Antibody substitutions against a bacterial pre-16S rRNA nuclease

The target is a putative pre-16S rRNA nuclease from bacteria, and the binder is an antibody Fv. Every structure and binding outcome here is a prediction from modeled complexes, not a measurement.

Target sequence: MTRLMGLDVGDKTIGVAVSDELGWTAQGVETIKRQSKEKDFARLSELVSQYQIGAFVVGLPKNMNGTIGPRAEMCQAFGKLLEERTSLPVHMWDERLTTMAAERMLISADVSRQKRKTVIDKMAATLILQGYLDAKSR

Starting antibody: VH: EVQLLESGGGLVQPGGSLRLSCAASGFTLSDHFMAWVRQAPGKGLEWVSLLAAGSSRTYYADSVKGRFTISRDNSKNTLFLQMNRLRVEDTAVYFCVRNNLGRPLAFGLWGRGTLVTVSS VL: DIQMTQSPSTLSASVGDRVTMTCRASQTVNKFLAWYQQKPGKAPKLLIYQASTLESGIPSRFSGSGSGTEFTLTISSLQPDDVATYYCQQYNSGVTFGLGTKVEIK

The site centers on the target's strands and connecting loop from V18 to V29, bordered by R3 and by helices carrying Y51, M105, Q130 and D134. Antibody residues are numbered sequentially along each chain. Each mutant is built on, and compared with, the template, meaning the best design so far.

1. The heavy-chain F27R + L50E + Y59L and light-chain G94A mutant is predicted to bind far less strongly. In the template, heavy-chain L50 and Y59 pack against target W24, and light-chain G94 grazes it. A charge and a smaller side chain plausibly spoil this nonpolar seat, but the mutant's pose is too uncertain to show new contacts. The starting antibody remains the template.

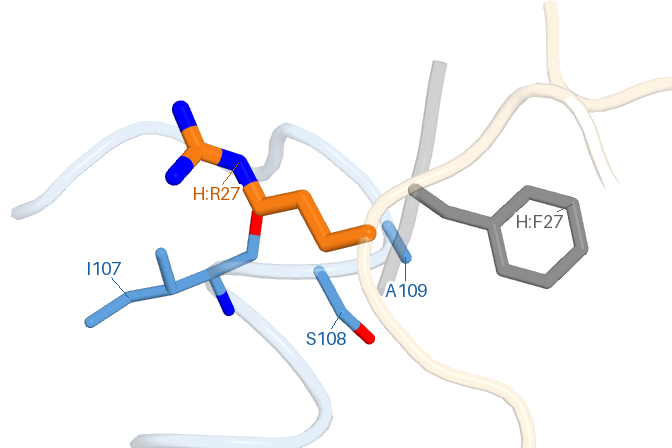
Heavy-chain F27R is shown with target I107, S108 and A109, with the old side chain gray, the new one orange and target residues blue. These views use one predicted model apiece and draw its polar contacts as dashes; the text goes by what most predictions agree on, which may be fewer bonds.

2. The heavy-chain L101P + R103Q + P104N mutant, set against the template, is predicted to be a stronger binder. In CDR-H3, position 101 moves from target M105 to L106, A109 and M123. Q103 and N104, whose predecessors made little contact, hydrogen bond to the backbone of target G28 and A26, respectively, and N104 also bonds to Q27 and Q130. Heavy-chain G102 gains a backbone bond with target G28. The loop seems to fit the strand's exposed polar groups better, and all three substitutions carry forward.

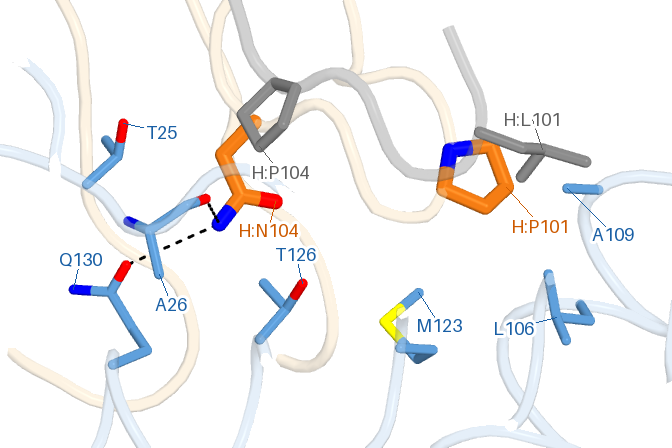
Heavy-chain L101P + P104N is shown with target T25, A26, L106, A109, M123 and Q130.

3. With heavy-chain G26R + D31S + P101R and light-chain N92D, the antibody is expected to grip the target about the same. Light-chain D92 turns a hydrogen bond with target R3 into a salt bridge, but sits near the like charge of E21. The pose shifts, heavy-chain position 101 loses its packing, and the CDR-H3 bonds to target G28 disappear. Gains and losses may cancel, and the template stays.

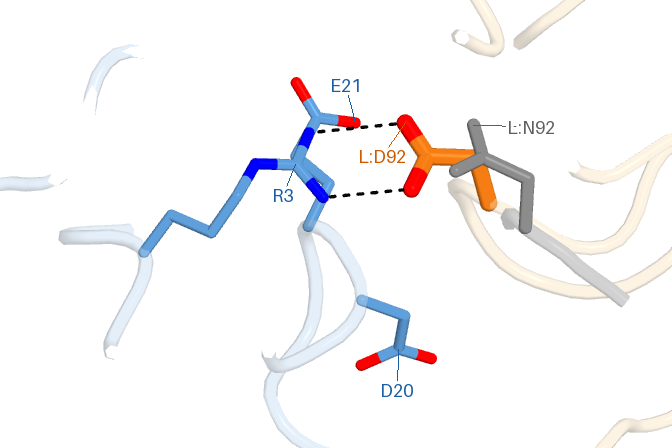
Light-chain N92D is shown with target R3, D20 and E21.

4. Should heavy-chain P101V + N104T + L105K be made, recognition is predicted to deteriorate. V101 no longer reaches target A109, and T104 keeps bonds to the strand but lacks the one to Q130. K105 replaces packing on target D20 with a salt bridge, which may not repay the cost of drawing charges out of water. The template is unchanged.

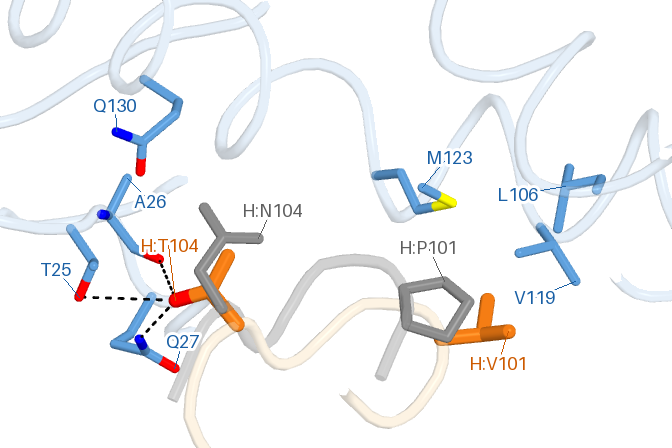
Heavy-chain P101V + N104T is shown with target T25, A26, Q27, L106, M123 and Q130.

5. Heavy-chain A52I with light-chain K31I is predicted to be affinity-enhancing. Neither original residue touches the target steadily. Light-chain I31 now packs on target Y51, while heavy-chain I52 brushes W24, T25, Q130 and D134. Light-chain N30 and N92 gain hydrogen bonds to target Q50 and E21, respectively, although heavy-chain N104 loses its bond to Q130. Added nonpolar surface beside aromatic rings is a plausible benefit, and this mutant becomes the template.

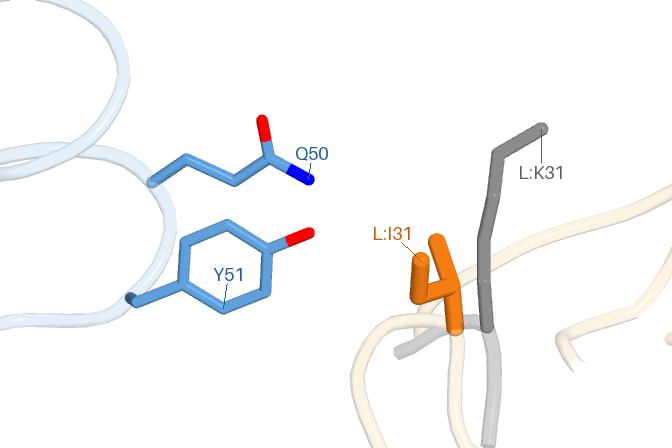
Light-chain K31I is shown with target Q50 and Y51.

6. The model suggests that heavy-chain Y59F + G102D and light-chain N30S + I31L leave affinity about where it was. Heavy-chain F59 still packs on target W24, and D102 keeps the backbone bond to G28 while adding a salt bridge with K122. However, light-chain S30 loses the bond to target Q50, and L31 only skims Y51. These effects may offset each other, and none of the substitutions is kept.

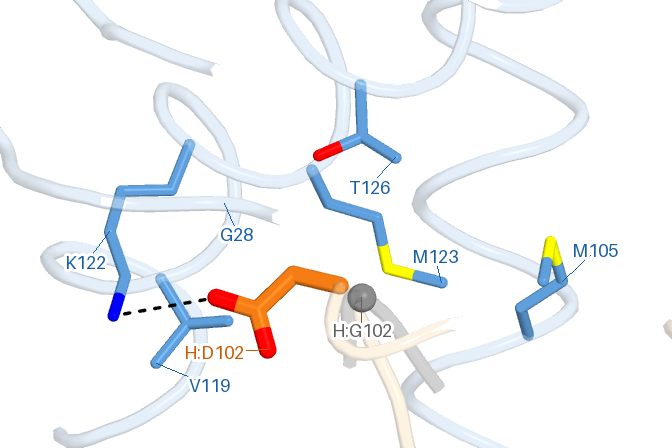
Heavy-chain G102D is shown with target G28, K122 and M123.

7. The heavy-chain F33H + G54N + S55T + F107Y mutant is predicted to bind more strongly. H33 packs on target T25 and Q130 as phenylalanine did, and its polar ring may suit these polar neighbors. T55 adds packing on target D134, whereas positions 54 and 107 make no lasting contact before or after. The contacts explain the gain only partly, and all four substitutions enter the template.

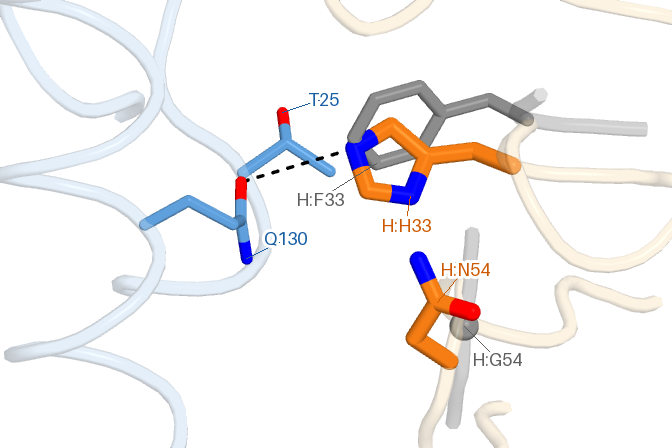
Heavy-chain F33H + G54N is shown with target T25 and Q130.

8. The heavy-chain H33F + S56D + N104F and light-chain I31K mutant is predicted to be a weaker binder than the template. Heavy-chain F104 extends beyond target T25 to M105, M123, T126 and Q130, F33 also reaches M105, and D56 stays clear. Light-chain K31 gives up target Y51, and light-chain N30 and N92 lose hydrogen bonds to Q50 and E21. The extra packing apparently fails to compensate, so the template stands.

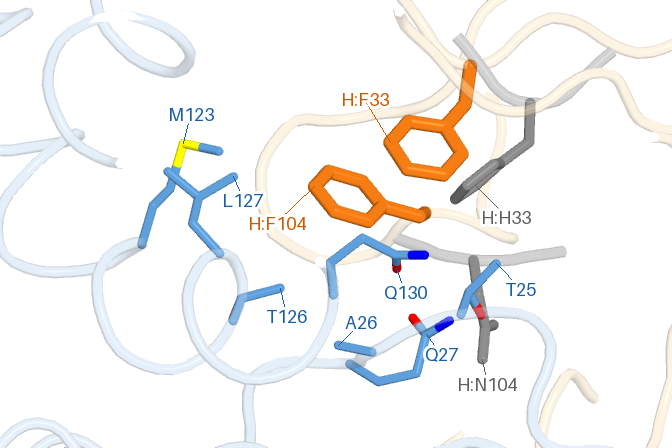
Heavy-chain H33F + N104F is shown with target T25, M123, T126 and Q130.

9. With heavy-chain I52L + Q103N + N104M and light-chain N92Y, the modeled antibody grips the target far worse. Heavy-chain L52 and N103 remain marginal contacts, M104 leaves target T25, and R57 loses its bond to the W24 backbone. Light-chain Y92 trades side-chain hydrogen bonds with target R3 and E21 for packing, probably a poor exchange beside charged residues. The template is retained.

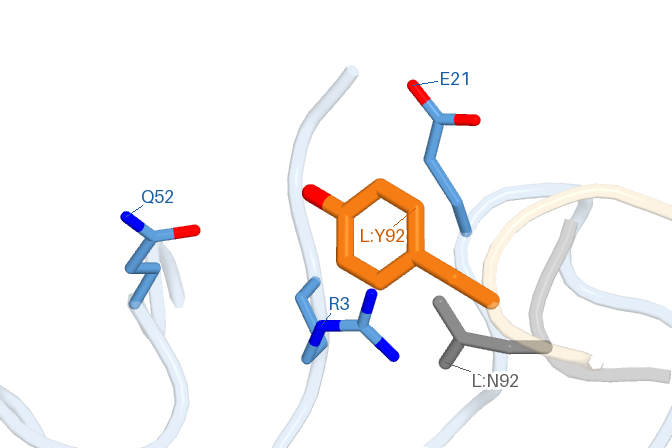
Light-chain N92Y is shown with target R3 and E21.

10. If heavy-chain Y59F and light-chain F32I + S93N + G94D are introduced, recognition is expected to deteriorate sharply. Light-chain F32 spans target R3, V18, Q27, V29 and Y51, whereas I32 reaches only Q27. Light-chain N93 makes glancing contacts, and D94 presses a charge against target W24. Since Y59F is tolerated in mutant 6, the lost ring at 32 and the charge at 94 are likelier causes. Nothing carries forward.

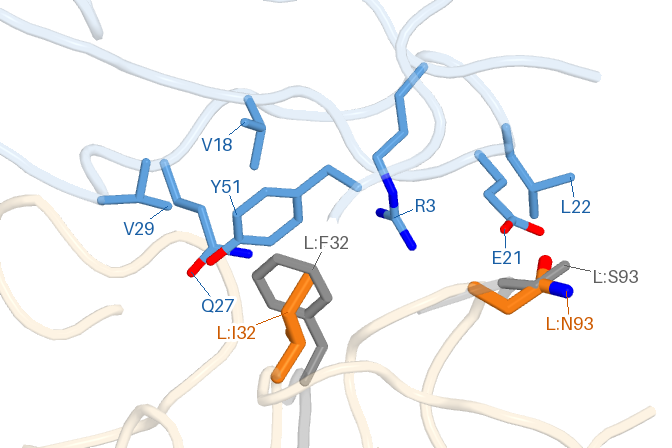
Light-chain F32I + S93N is shown with target R3, V18, E21, Q27, V29 and Y51.

11. Heavy-chain I52R + N104M is computed to be strongly affinity-reducing. R52 goes from light contact to a bond with the target W24 backbone and a salt bridge with D134, but heavy-chain R57 loses exactly these interactions. The new arginine thus seems to displace an existing partner. M104 adds packing on target A26 and T126, while light-chain N92 loses a bond to E21. The template stays.

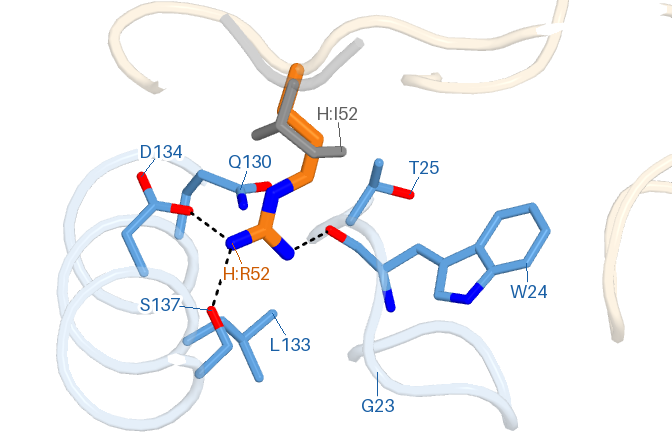
Heavy-chain I52R is shown with target W24, T25, Q130 and D134.

12. The model suggests that heavy-chain I52A with light-chain N92Y leaves affinity far lower than before. Heavy-chain A52 loses the isoleucine's light contacts. Light-chain Y92 bonds to target R3 this time, but again lacks the side-chain bond to E21. Both mutants with this tyrosine fare much worse, hinting that it is too bulky here, although neither isolates it. The template is unchanged.

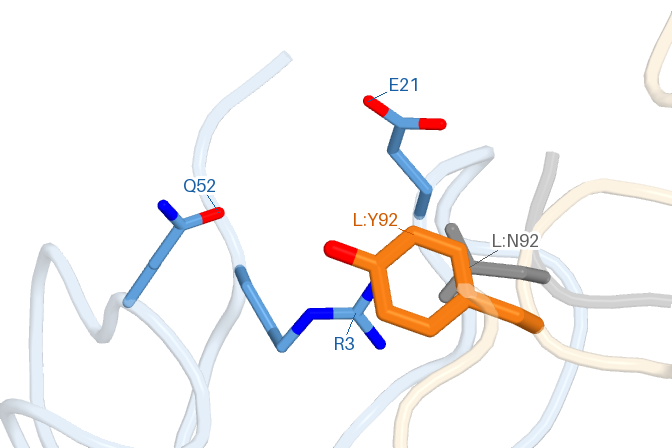
Light-chain N92Y is shown beside target R3, E21 and Q52.

13. The heavy-chain N104I and light-chain I31K mutant is predicted to bind less strongly. Heavy-chain I104 slips off target T25, and nearby G102 loses its backbone bond with G28. As in mutant 8, light-chain K31 leaves target Y51 and N30 loses its bond to Q50. Either substitution could be responsible, and neither is kept.

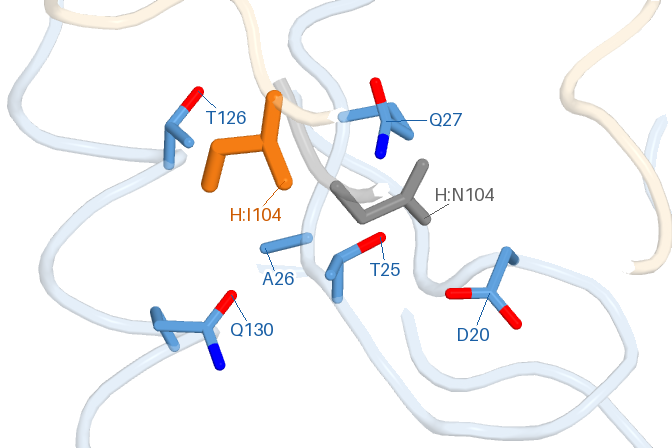
Heavy-chain N104I is shown with target T25, A26, Q27 and Q130.

14. The heavy-chain R57A and light-chain N92L mutant, set against the template, is predicted to be a weaker binder. A57 gives up the salt bridge with target D134 and the hydrogen bonds to S137 and the W24 backbone. Light-chain L92 keeps its backbone bond and packing with target E21, but its side chain cannot bond to R3 or E21. Losing these polar links likely explains the decline, and the template stays.

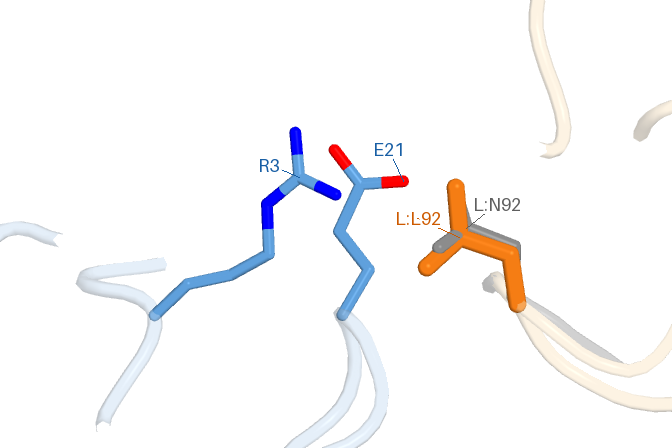
Light-chain N92L is shown with target R3 and E21.

The best design is mutant 7, which carries heavy-chain F33H + A52I + G54N + S55T + L101P + R103Q + P104N + F107Y and light-chain K31I. Its interface is modeled with confidence, and it is predicted to bind far better than the starting antibody.

Final antibody: VH: EVQLLESGGGLVQPGGSLRLSCAASGFTLSDHHMAWVRQAPGKGLEWVSLLIANTSRTYYADSVKGRFTISRDNSKNTLFLQMNRLRVEDTAVYFCVRNNPGQNLAYGLWGRGTLVTVSS VL: DIQMTQSPSTLSASVGDRVTMTCRASQTVNIFLAWYQQKPGKAPKLLIYQASTLESGIPSRFSGSGSGTEFTLTISSLQPDDVATYYCQQYNSGVTFGLGTKVEIK

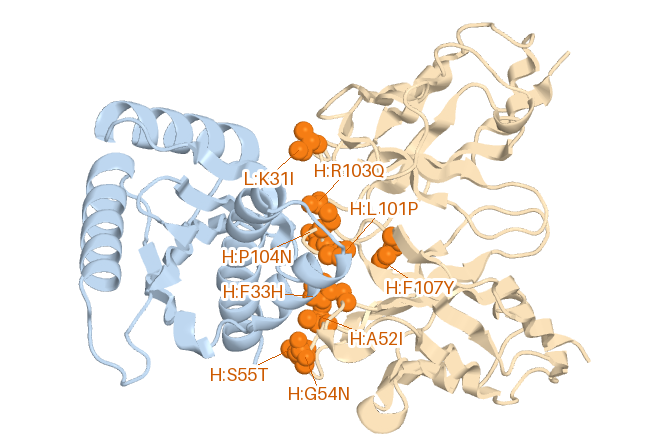
The final complex is shown with the target pale blue, the antibody pale orange and the side chains that differ from the start as orange spheres.

The predictions favor nonpolar cover for the target's aromatic residues: heavy-chain W47, L50, L105 and an aromatic ring at 59 on W24, and light-chain I31 and F32 on Y51. Along target T25 to G28, they favor heavy-chain asparagine at 104, a backbone bond from 102, and H33 against T25 and Q130. At the charged edges, they favor heavy-chain R57 facing target D134 and a compact polar residue at light-chain 92, facing R3 and E21.

Because substitutions come in groups, each preference is an inference. The predictions argue against new charges beside target W24, a second arginine competing for D134, a smaller light-chain residue 32, lysine at light-chain 31, and hydrophobic or bulky replacements for heavy-chain N104 or light-chain N92, even when these add contacts.